The starting design is a nanobody that sits against an HPr family phosphocarrier protein from Lachnospiraceae, using its framework as well as its CDR loops.

Target sequence: MHSYKVHFNNAEQVFDFVTKIRKFDFDMDLKAGCRIVDAKSIVSAAAISDASELTLQIHADDCSEVLDCISPYLAA

Starting nanobody: EVQLVESGGGLVQAGGSLRLSCAASGFTDHDYEDYWYRQAPGKEREWVAAIDSDGGAVYADSVKGRFTISRDNSKNTVYLQMNSLKPEDTAVYYCNVQKRTPGPRYTQYWGQGTQVTVSS

The two are predicted to dock like this:
Amino acid sequence: MHSYKVHFNNAEQVFDFVTKIRKFDFDMDLKAGCRIVDAKSIVSAAAISDASELTLQIHADDCSEVLDCISPYLAA
Amino acid sequence: EVQLVESGGGLVQAGGSLRLSCAASGFTDHDYEDYWYRQAPGKEREWVAAIDSDGGAVYADSVKGRFTISRDNSKNTVYLQMNSLKPEDTAVYYCNVQKRTPGPRYTQYWGQGTQVTVSS
Repeated sequence: MHSYKVHFNNAEQVFDFVTKIRKFDFDMDLKAGCRIVDAKSIVSAAAISDASELTLQIHADDCSEVLDCISPYLAA
Repeated sequence: EVQLVESGGGLVQAGGSLRLSCAASGFTDHDYEDYWYRQAPGKEREWVAAIDSDGGAVYADSVKGRFTISRDNSKNTVYLQMNSLKPEDTAVYYCNVQKRTPGPRYTQYWGQGTQVTVSS
């Protein structure tokens, strides 16, 4: 499992993010504090997307393609 | 076979309202997500609203507060209530269903679209 901070400015960005990651065949989750939701669920992702710190958890050994795909949403 | 049929589009004056319907057939359960998209001439298709199988809804910022998505599982139908319509809402509106298949994959289904025209 690999973890990366992510950030979204609005619901349209959340939707774009979810749509982009749905093409990958491995599970991903979004975490905000104690809350963990399926990153591939647009409604769940949107519900937690305004958290001050939001982490994408990737359940795969090689994340390179995912990171390229979602690069606009990666936070420092 | 899965079919999605949109209806309820038409011509309306700015400030008016329309209610779109998307009738779904061919699904064996209600465990799927419904989406509305729209595409104006010369523009990319854009997401409008989504509703999950539990009735949770999310909206694009440009329509939030004016549009309401809902679903009636007894009729296999999803609705988009559009209020306070603006000329910039003019587009073909598409119903989209996304259903999780075994594993973390999703299958998508699309309707033919219904035209909404908002005149000034």

Numbering is sequential along each chain, with no antibody scheme. The binder's Tyr35, Tyr37 and Trp47 gather around Phe15 on a target helix, while its Glu33 forms a salt bridge with the target's Arg22. CDR3 reaches the target's Asp25, Asp27, Asp38 and Lys40. All structures and outcomes here are computed predictions, and real binding may differ.

Each step makes replacements in the template, the best design so far, and is judged against it.

Problem. In CDR3, Arg100 forms salt bridges with the target's Asp27 and Asp38, and Tyr106 rests on its Arg22 and Lys40. What does R100M+Y106R do?

Solution. It ranks worse, with no reliable pose. Plausibly it hurts both to remove a positive charge beside acids and to add one beside bases.

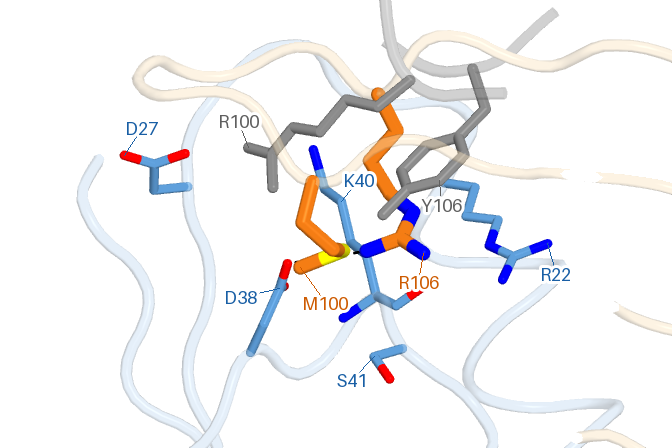
R100M+Y106R near target Arg22, Asp27, Asp38 and Lys40, with old side chains gray, new ones orange and target residues blue. Here and below, any dashes link polar atoms that lie close in one sampled model; the text goes by what most predictions agree on, which may be fewer bonds.

Problem. Tyr35 in CDR1 touches the target's Phe15 and Ile42 and hydrogen-bonds to its Arg22; Thr101 in CDR3 has no lasting contact. How does Y35H+T101I fare?

Solution. It ranks better and becomes the template. His35 only grazes Phe15 and Ile42, Ile101 has no steady partner, and the binder's Val58 leaves the target's Val43. These contacts do not explain the gain.

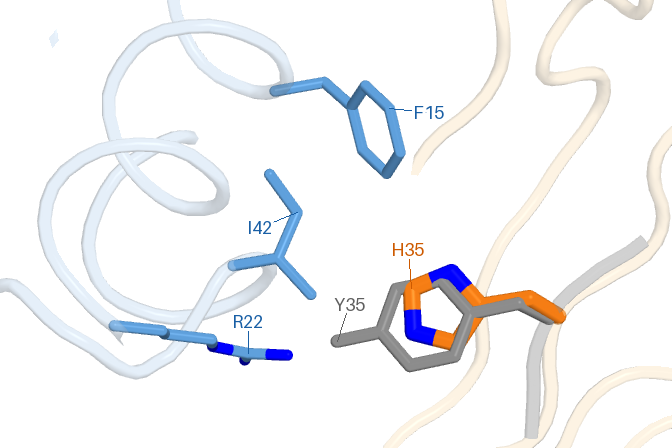
Y35H beside target Phe15, Arg22 and Ile42.

Problem. Val58 in CDR2 touches the target's Ala46. What follows from V58Y?

Solution. The design ranks far better and is the new template. Tyr58 lies against the target's Phe15 and Ile42, probably covering hydrophobic surface that valine cannot reach. The binder's Tyr37 trades its Phe15 contact for hydrogen bonds to the target's Asp16 and Thr19, and Glu33 gains contact with Ile42. The binder's Asp52 and Arg100 release Val43 and Asp27, respectively.

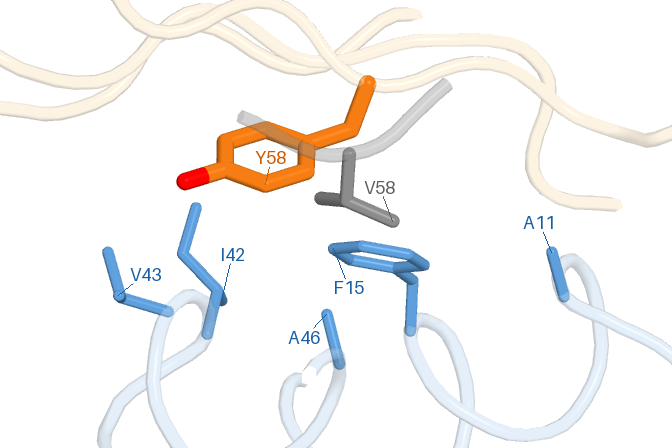
V58Y among target Phe15, Ile42, Val43 and Ala46.

Problem. Glu33 in CDR1 pairs with the target's Arg22 and touches its Ile42. What happens with E33L?

Solution. Predicted binding is far weaker, and no dependable pose emerges. Leucine could suit Ile42 but cannot pair with arginine, so the lost salt bridge is the likely cause.

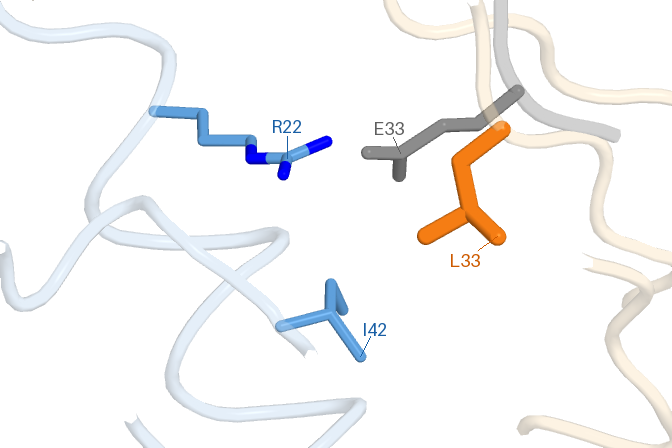
E33L with target Arg22 and Ile42.

Problem. Tyr58 covers the target's Phe15 and Ile42. How does Y58L compare?

Solution. It ranks far worse. Leu58 meets the target's Ala11 and Ala46 instead, and the binder's Tyr37 returns to Phe15, losing its bonds to Asp16 and Thr19. Hydrophobicity alone is apparently not enough here.

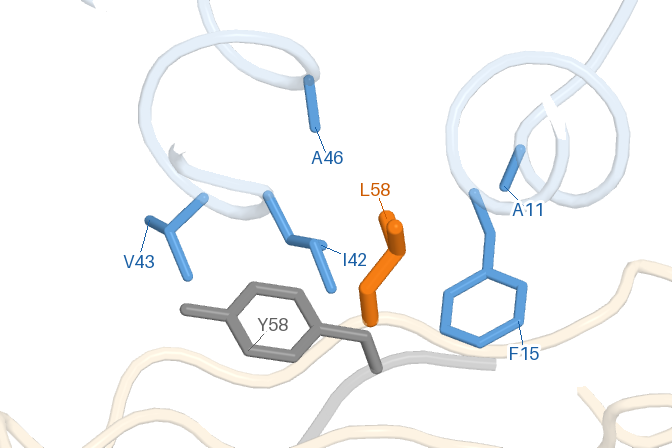
Y58L among target Ala11, Phe15, Ile42 and Ala46.

Problem. Tyr58 lies on the target's Phe15 and Ile42, while Tyr106 rests on its Arg22, with a hydrogen bond between their backbones. What comes of Y58N+Y106D?

Solution. The pair ranks far worse and cannot be placed with confidence. Small polar side chains probably cover these surfaces poorly, even with aspartate's charge complementing Arg22.

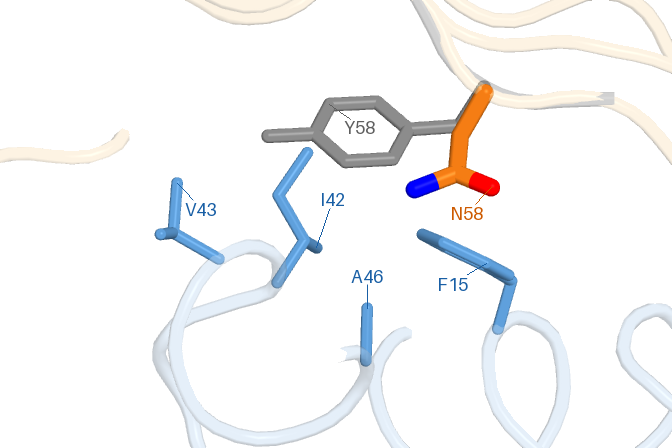
Y58N, overlaid on the template's pose, near target Phe15 and Ile42.

Problem. Glu33 and Tyr106 both engage the target's Arg22, by salt bridge and ring contact respectively. What is the effect of E33S+Y106R?

Solution. The variant is predicted to bind far more weakly, and its position is uncertain. Arg22 loses an acidic partner and gains a positive neighbour; either could be responsible.

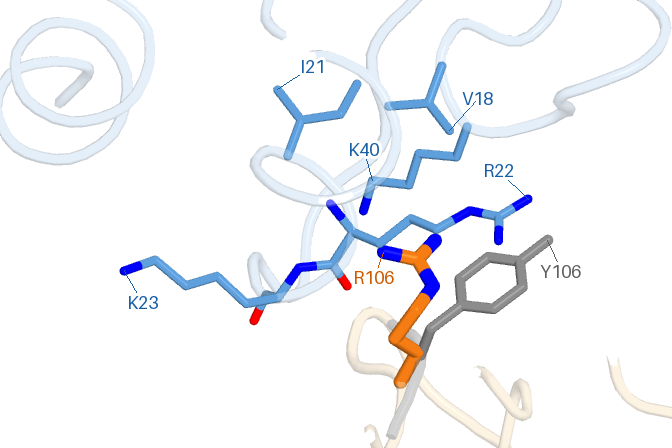
Y106R, overlaid on the template's pose, near target Arg22, Lys23 and Lys40.

Problem. Asn96 in CDR3 brushes the target's Thr19, and Tyr106 leans on its Arg22. Where does N96R+Y106W rank?

Solution. It ranks far worse. Trp106 preserves the Arg22 contacts and Arg96 hydrogen-bonds to Thr19, but the binder's Tyr37 loses its bond to Asp16, and its Gln98 loses one to Thr19. The larger side chains may disturb that polar network.

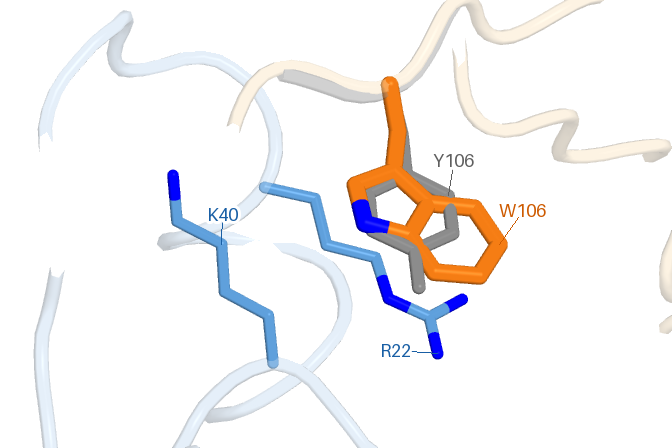
Y106W beside target Arg22 and Lys40.

Problem. Glu33 contacts the target's Arg22 and Ile42. What does E33S do alone?

Solution. Far weaker binding is predicted, without a trustworthy pose. This replacement could therefore account for the E33S+Y106R result by itself. Like leucine, serine lacks the charge that Arg22 seems to need.

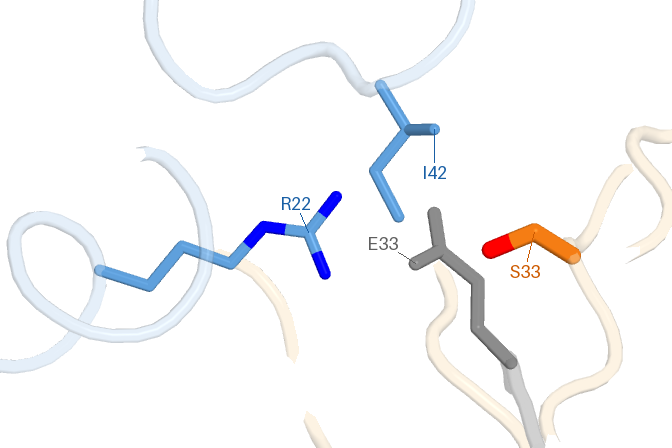
E33S with target Arg22 and Ile42.

Problem. Gln98 in CDR3 hydrogen-bonds to the target's Thr19 and Arg22, and Tyr58 touches its Phe15 and Ile42. How does Y58V+Q98W turn out?

Solution. It ranks worse. Trp98 lies against Thr19 and Arg22 without those bonds, Val58 reaches only the target's Ala46, and the binder's Tyr37 loses its hydrogen bonds. Undoing V58Y may explain the drop, leaving tryptophan's effect unclear.

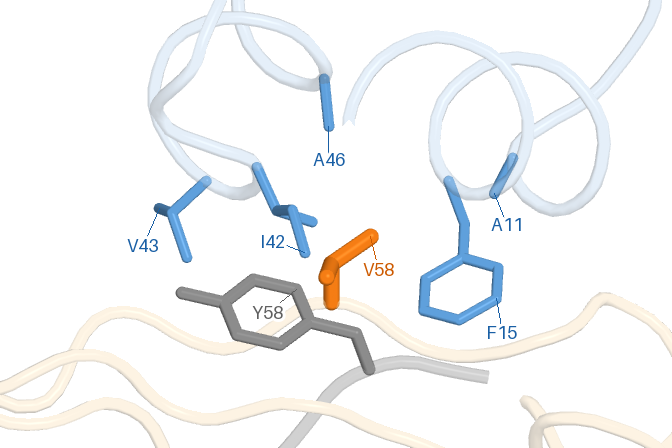
Y58V among target Phe15, Ile42 and Ala46.

Problem. Tyr58 sits against the target's Phe15 and Ile42; Asn96 skims its Thr19. What results from Y58F+N96G?

Solution. The ranking is far worse. Phe58 keeps Ile42 but exchanges Phe15 for the target's Ala11, Val14 and Ala46, and Gly96 has no stable contact. The binder's Tyr37 again loses Asp16 and Thr19. The tyrosine hydroxyl may help position the ring, though glycine could also loosen CDR3.

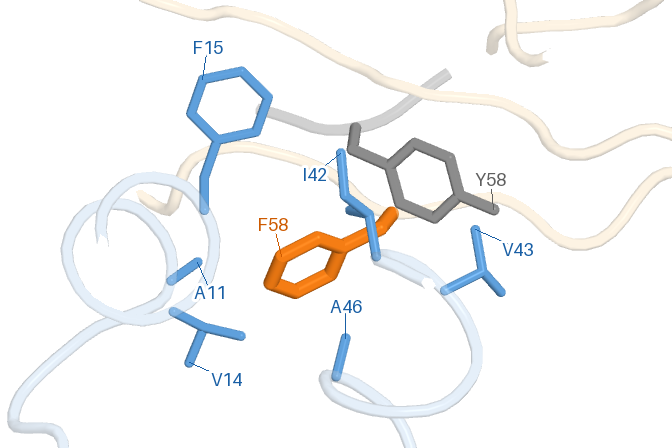
Y58F among target Ala11, Val14, Phe15, Ile42 and Ala46.

Problem. Pro102 in CDR3 has no regular target partner, and Tyr106 meets the target's Arg22 through ring and backbone. What does P102Y+Y106F bring?

Solution. Tighter binding is predicted, and this becomes the template. Phe106 rests on the target's Arg22 and Lys40 without the backbone bond, and the binder's Arg100 regains a salt bridge to Asp38. The ring probably suits those long basic side chains, but Tyr102, despite no steady contact, might contribute by reshaping the loop.

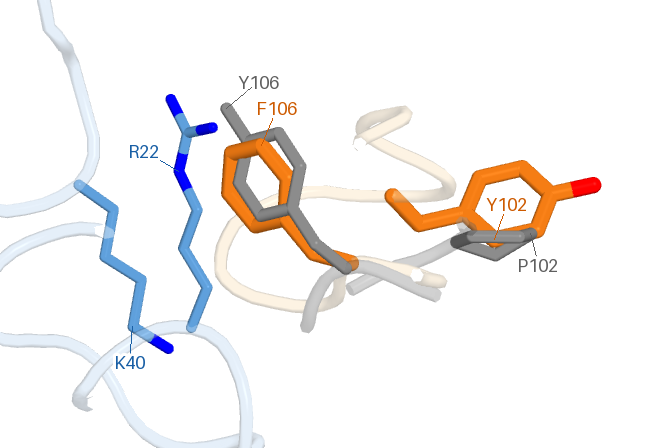
P102Y+Y106F with target Arg22 and Lys40.

Problem. Gln98 bonds to the target's Thr19 and Arg22, and Arg100 pairs with its Asp38. How does Q98Y+R100Y perform?

Solution. It ranks far worse and yields no convincing pose. The rings probably fit these polar sites poorly, and the salt bridge is forfeited.

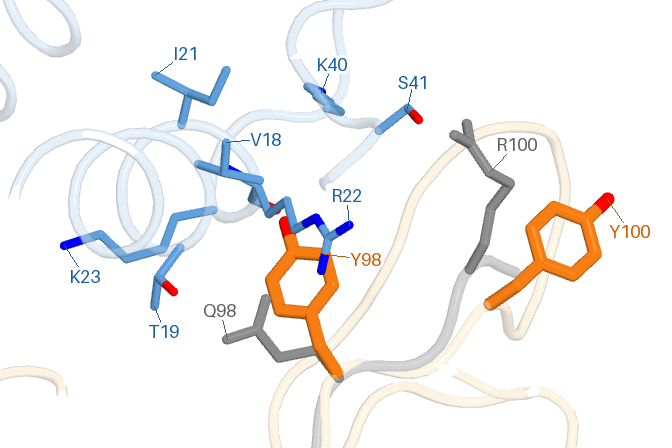
Q98Y+R100Y, overlaid on the template's pose, near target Thr19, Arg22 and Lys40.

Problem. Glu33 pairs with the target's Arg22, and Phe106 lies across its Arg22 and Lys40. What about E33Y+F106V?

Solution. Predicted binding is far weaker, with the placement unresolved. Losing the acid may suffice, as in earlier steps, so valine cannot be judged separately.

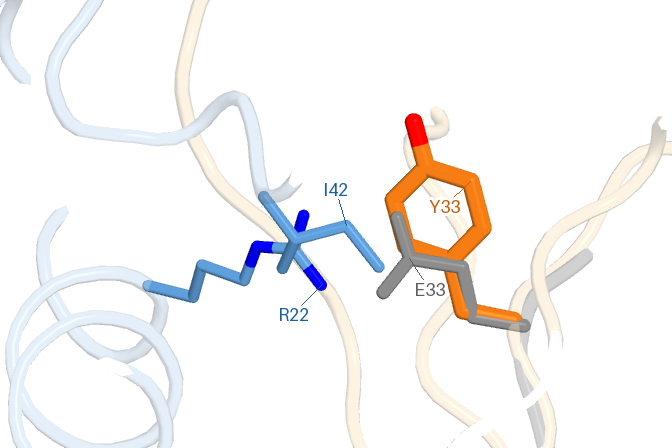
E33Y, overlaid on the template's pose, with target Arg22 and Ile42.

Problem. Tyr58 contacts the target's Phe15 and Ile42, and Arg100 its Asp38. What is expected of Y58V+R100K?

Solution. This variant ranks far worse. Lys100 keeps the salt bridge, whereas Val58 retreats to the target's Ala46 and the binder's Tyr37 loses its hydrogen bonds. That pattern suggests the missing tyrosine is the main cause.

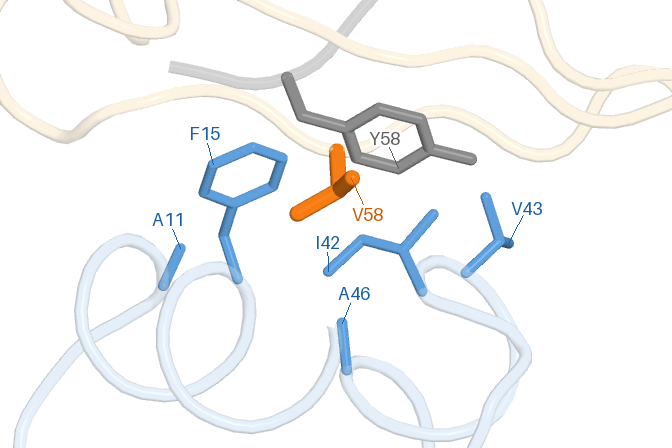
Y58V near target Phe15, Ile42 and Ala46.

Problem. Phe106 covers the target's Arg22 and Lys40, and Gln108 in CDR3 hydrogen-bonds to the backbone of its Thr19. What does F106S+Q108E change?

Solution. The design ranks far worse, and no clear pose is found. Serine offers little packing surface, and glutamate cannot donate a hydrogen bond as glutamine can; either may matter.

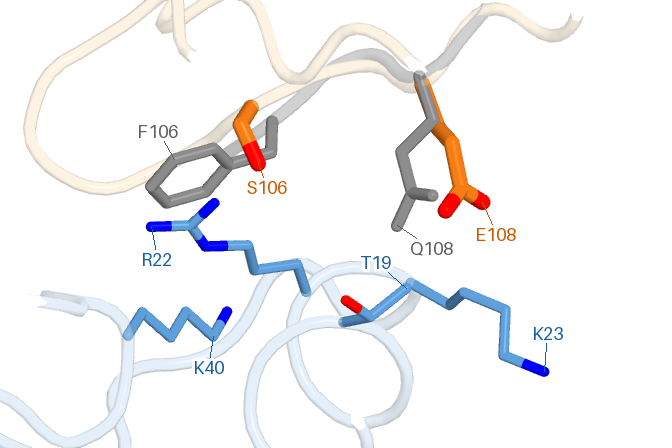
F106S+Q108E, overlaid on the template's pose, near target Thr19, Arg22 and Lys40.

Problem. Tyr58 rests on the target's Phe15 and Ile42, with Asn96 just reaching its Thr19. How does Y58F+N96I do?

Solution. It is predicted to bind far more weakly. Ile96 finds no lasting partner, Phe58 shifts as before, and the binder's Tyr37 loses the same bonds. The repeat points toward the hydroxyl, although both phenylalanine variants also lack Asn96.

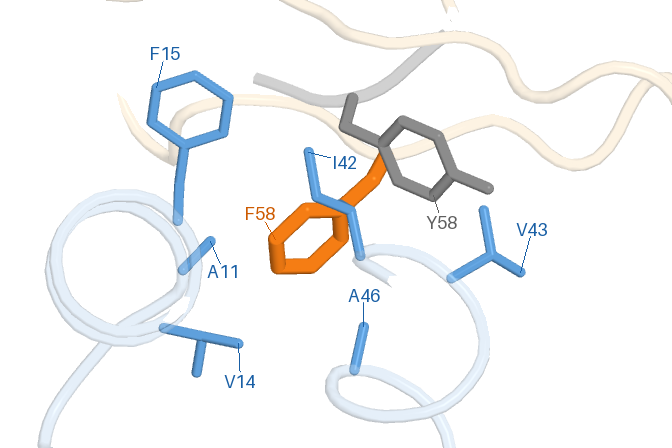
Y58F with target Ala11, Val14, Phe15, Ile42 and Ala46.

Problem. Glu33 holds the target's Arg22, and Tyr59 in CDR2 lightly touches its Ala11. Where does E33A+Y59D land?

Solution. It ranks far worse, with no credible pose. Losing the salt bridge is again a likely reason, which masks any effect of Asp59.

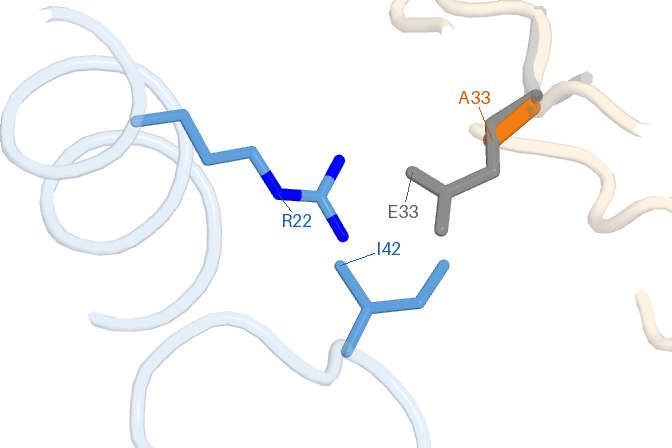
E33A, overlaid on the template's pose, with target Arg22 and Ile42.

Problem. Asn96 grazes the target's Thr19, and Phe106 leans on its Arg22 and Lys40. What happens with N96L+F106I?

Solution. Binding is predicted to be far weaker, and the pose is indeterminate. Branched isoleucine may be a poor substitute for a flat ring, or leucine may disturb the polar surroundings of Thr19.

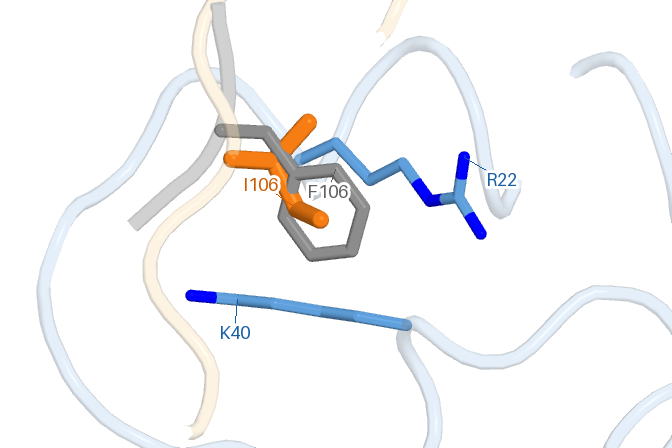
F106I beside target Arg22 and Lys40.

The best design carries Y35H+V58Y+T101I+P102Y+Y106F. It ranks far better than the start, and its interface is predicted with confidence.

Final nanobody: EVQLVESGGGLVQAGGSLRLSCAASGFTDHDYEDHWYRQAPGKEREWVAAIDSDGGAYYADSVKGRFTISRDNSKNTVYLQMNSLKPEDTAVYYCNVQKRIYGPRFTQYWGQGTQVTVSS

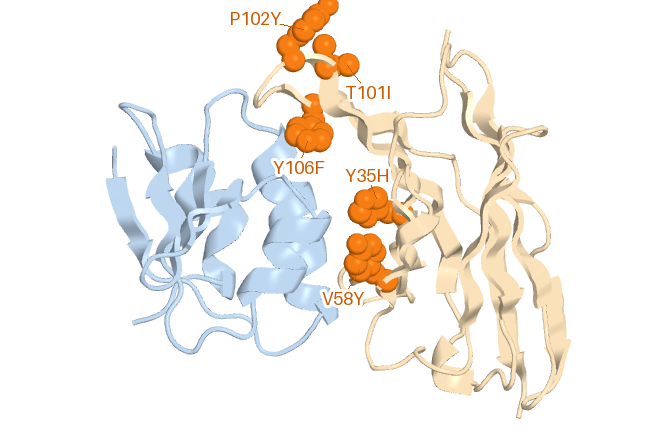
The final complex, with the target pale blue, the binder pale orange and side chains that differ from the start as orange spheres.

The predictions favor a binder with glutamate at 33 to pair with the target's Arg22, and tyrosine at 58 to cover its Phe15 and Ile42. Single replacements support both. Tyrosine at 58 also accompanies the hydrogen bonds from the binder's Tyr37 to the target's Asp16 and Thr19.

Evidence from paired replacements is less certain. It favors phenylalanine at 106 over the target's Arg22 and Lys40, a positive side chain at 100 facing its Asp38, and the binder's amides Asn96, Gln98 and Gln108 around its Thr19. The binder's Trp47 on Glu12 and Phe15, and its Pro104 and Arg105 at the loop around Asp25, also carry the modelled interface but are never varied.

The predictions argue against a neutral residue at 33, anything smaller than tyrosine at 58 and, more tentatively, a non-aromatic residue at 106 or bulky replacements near the target's Thr19.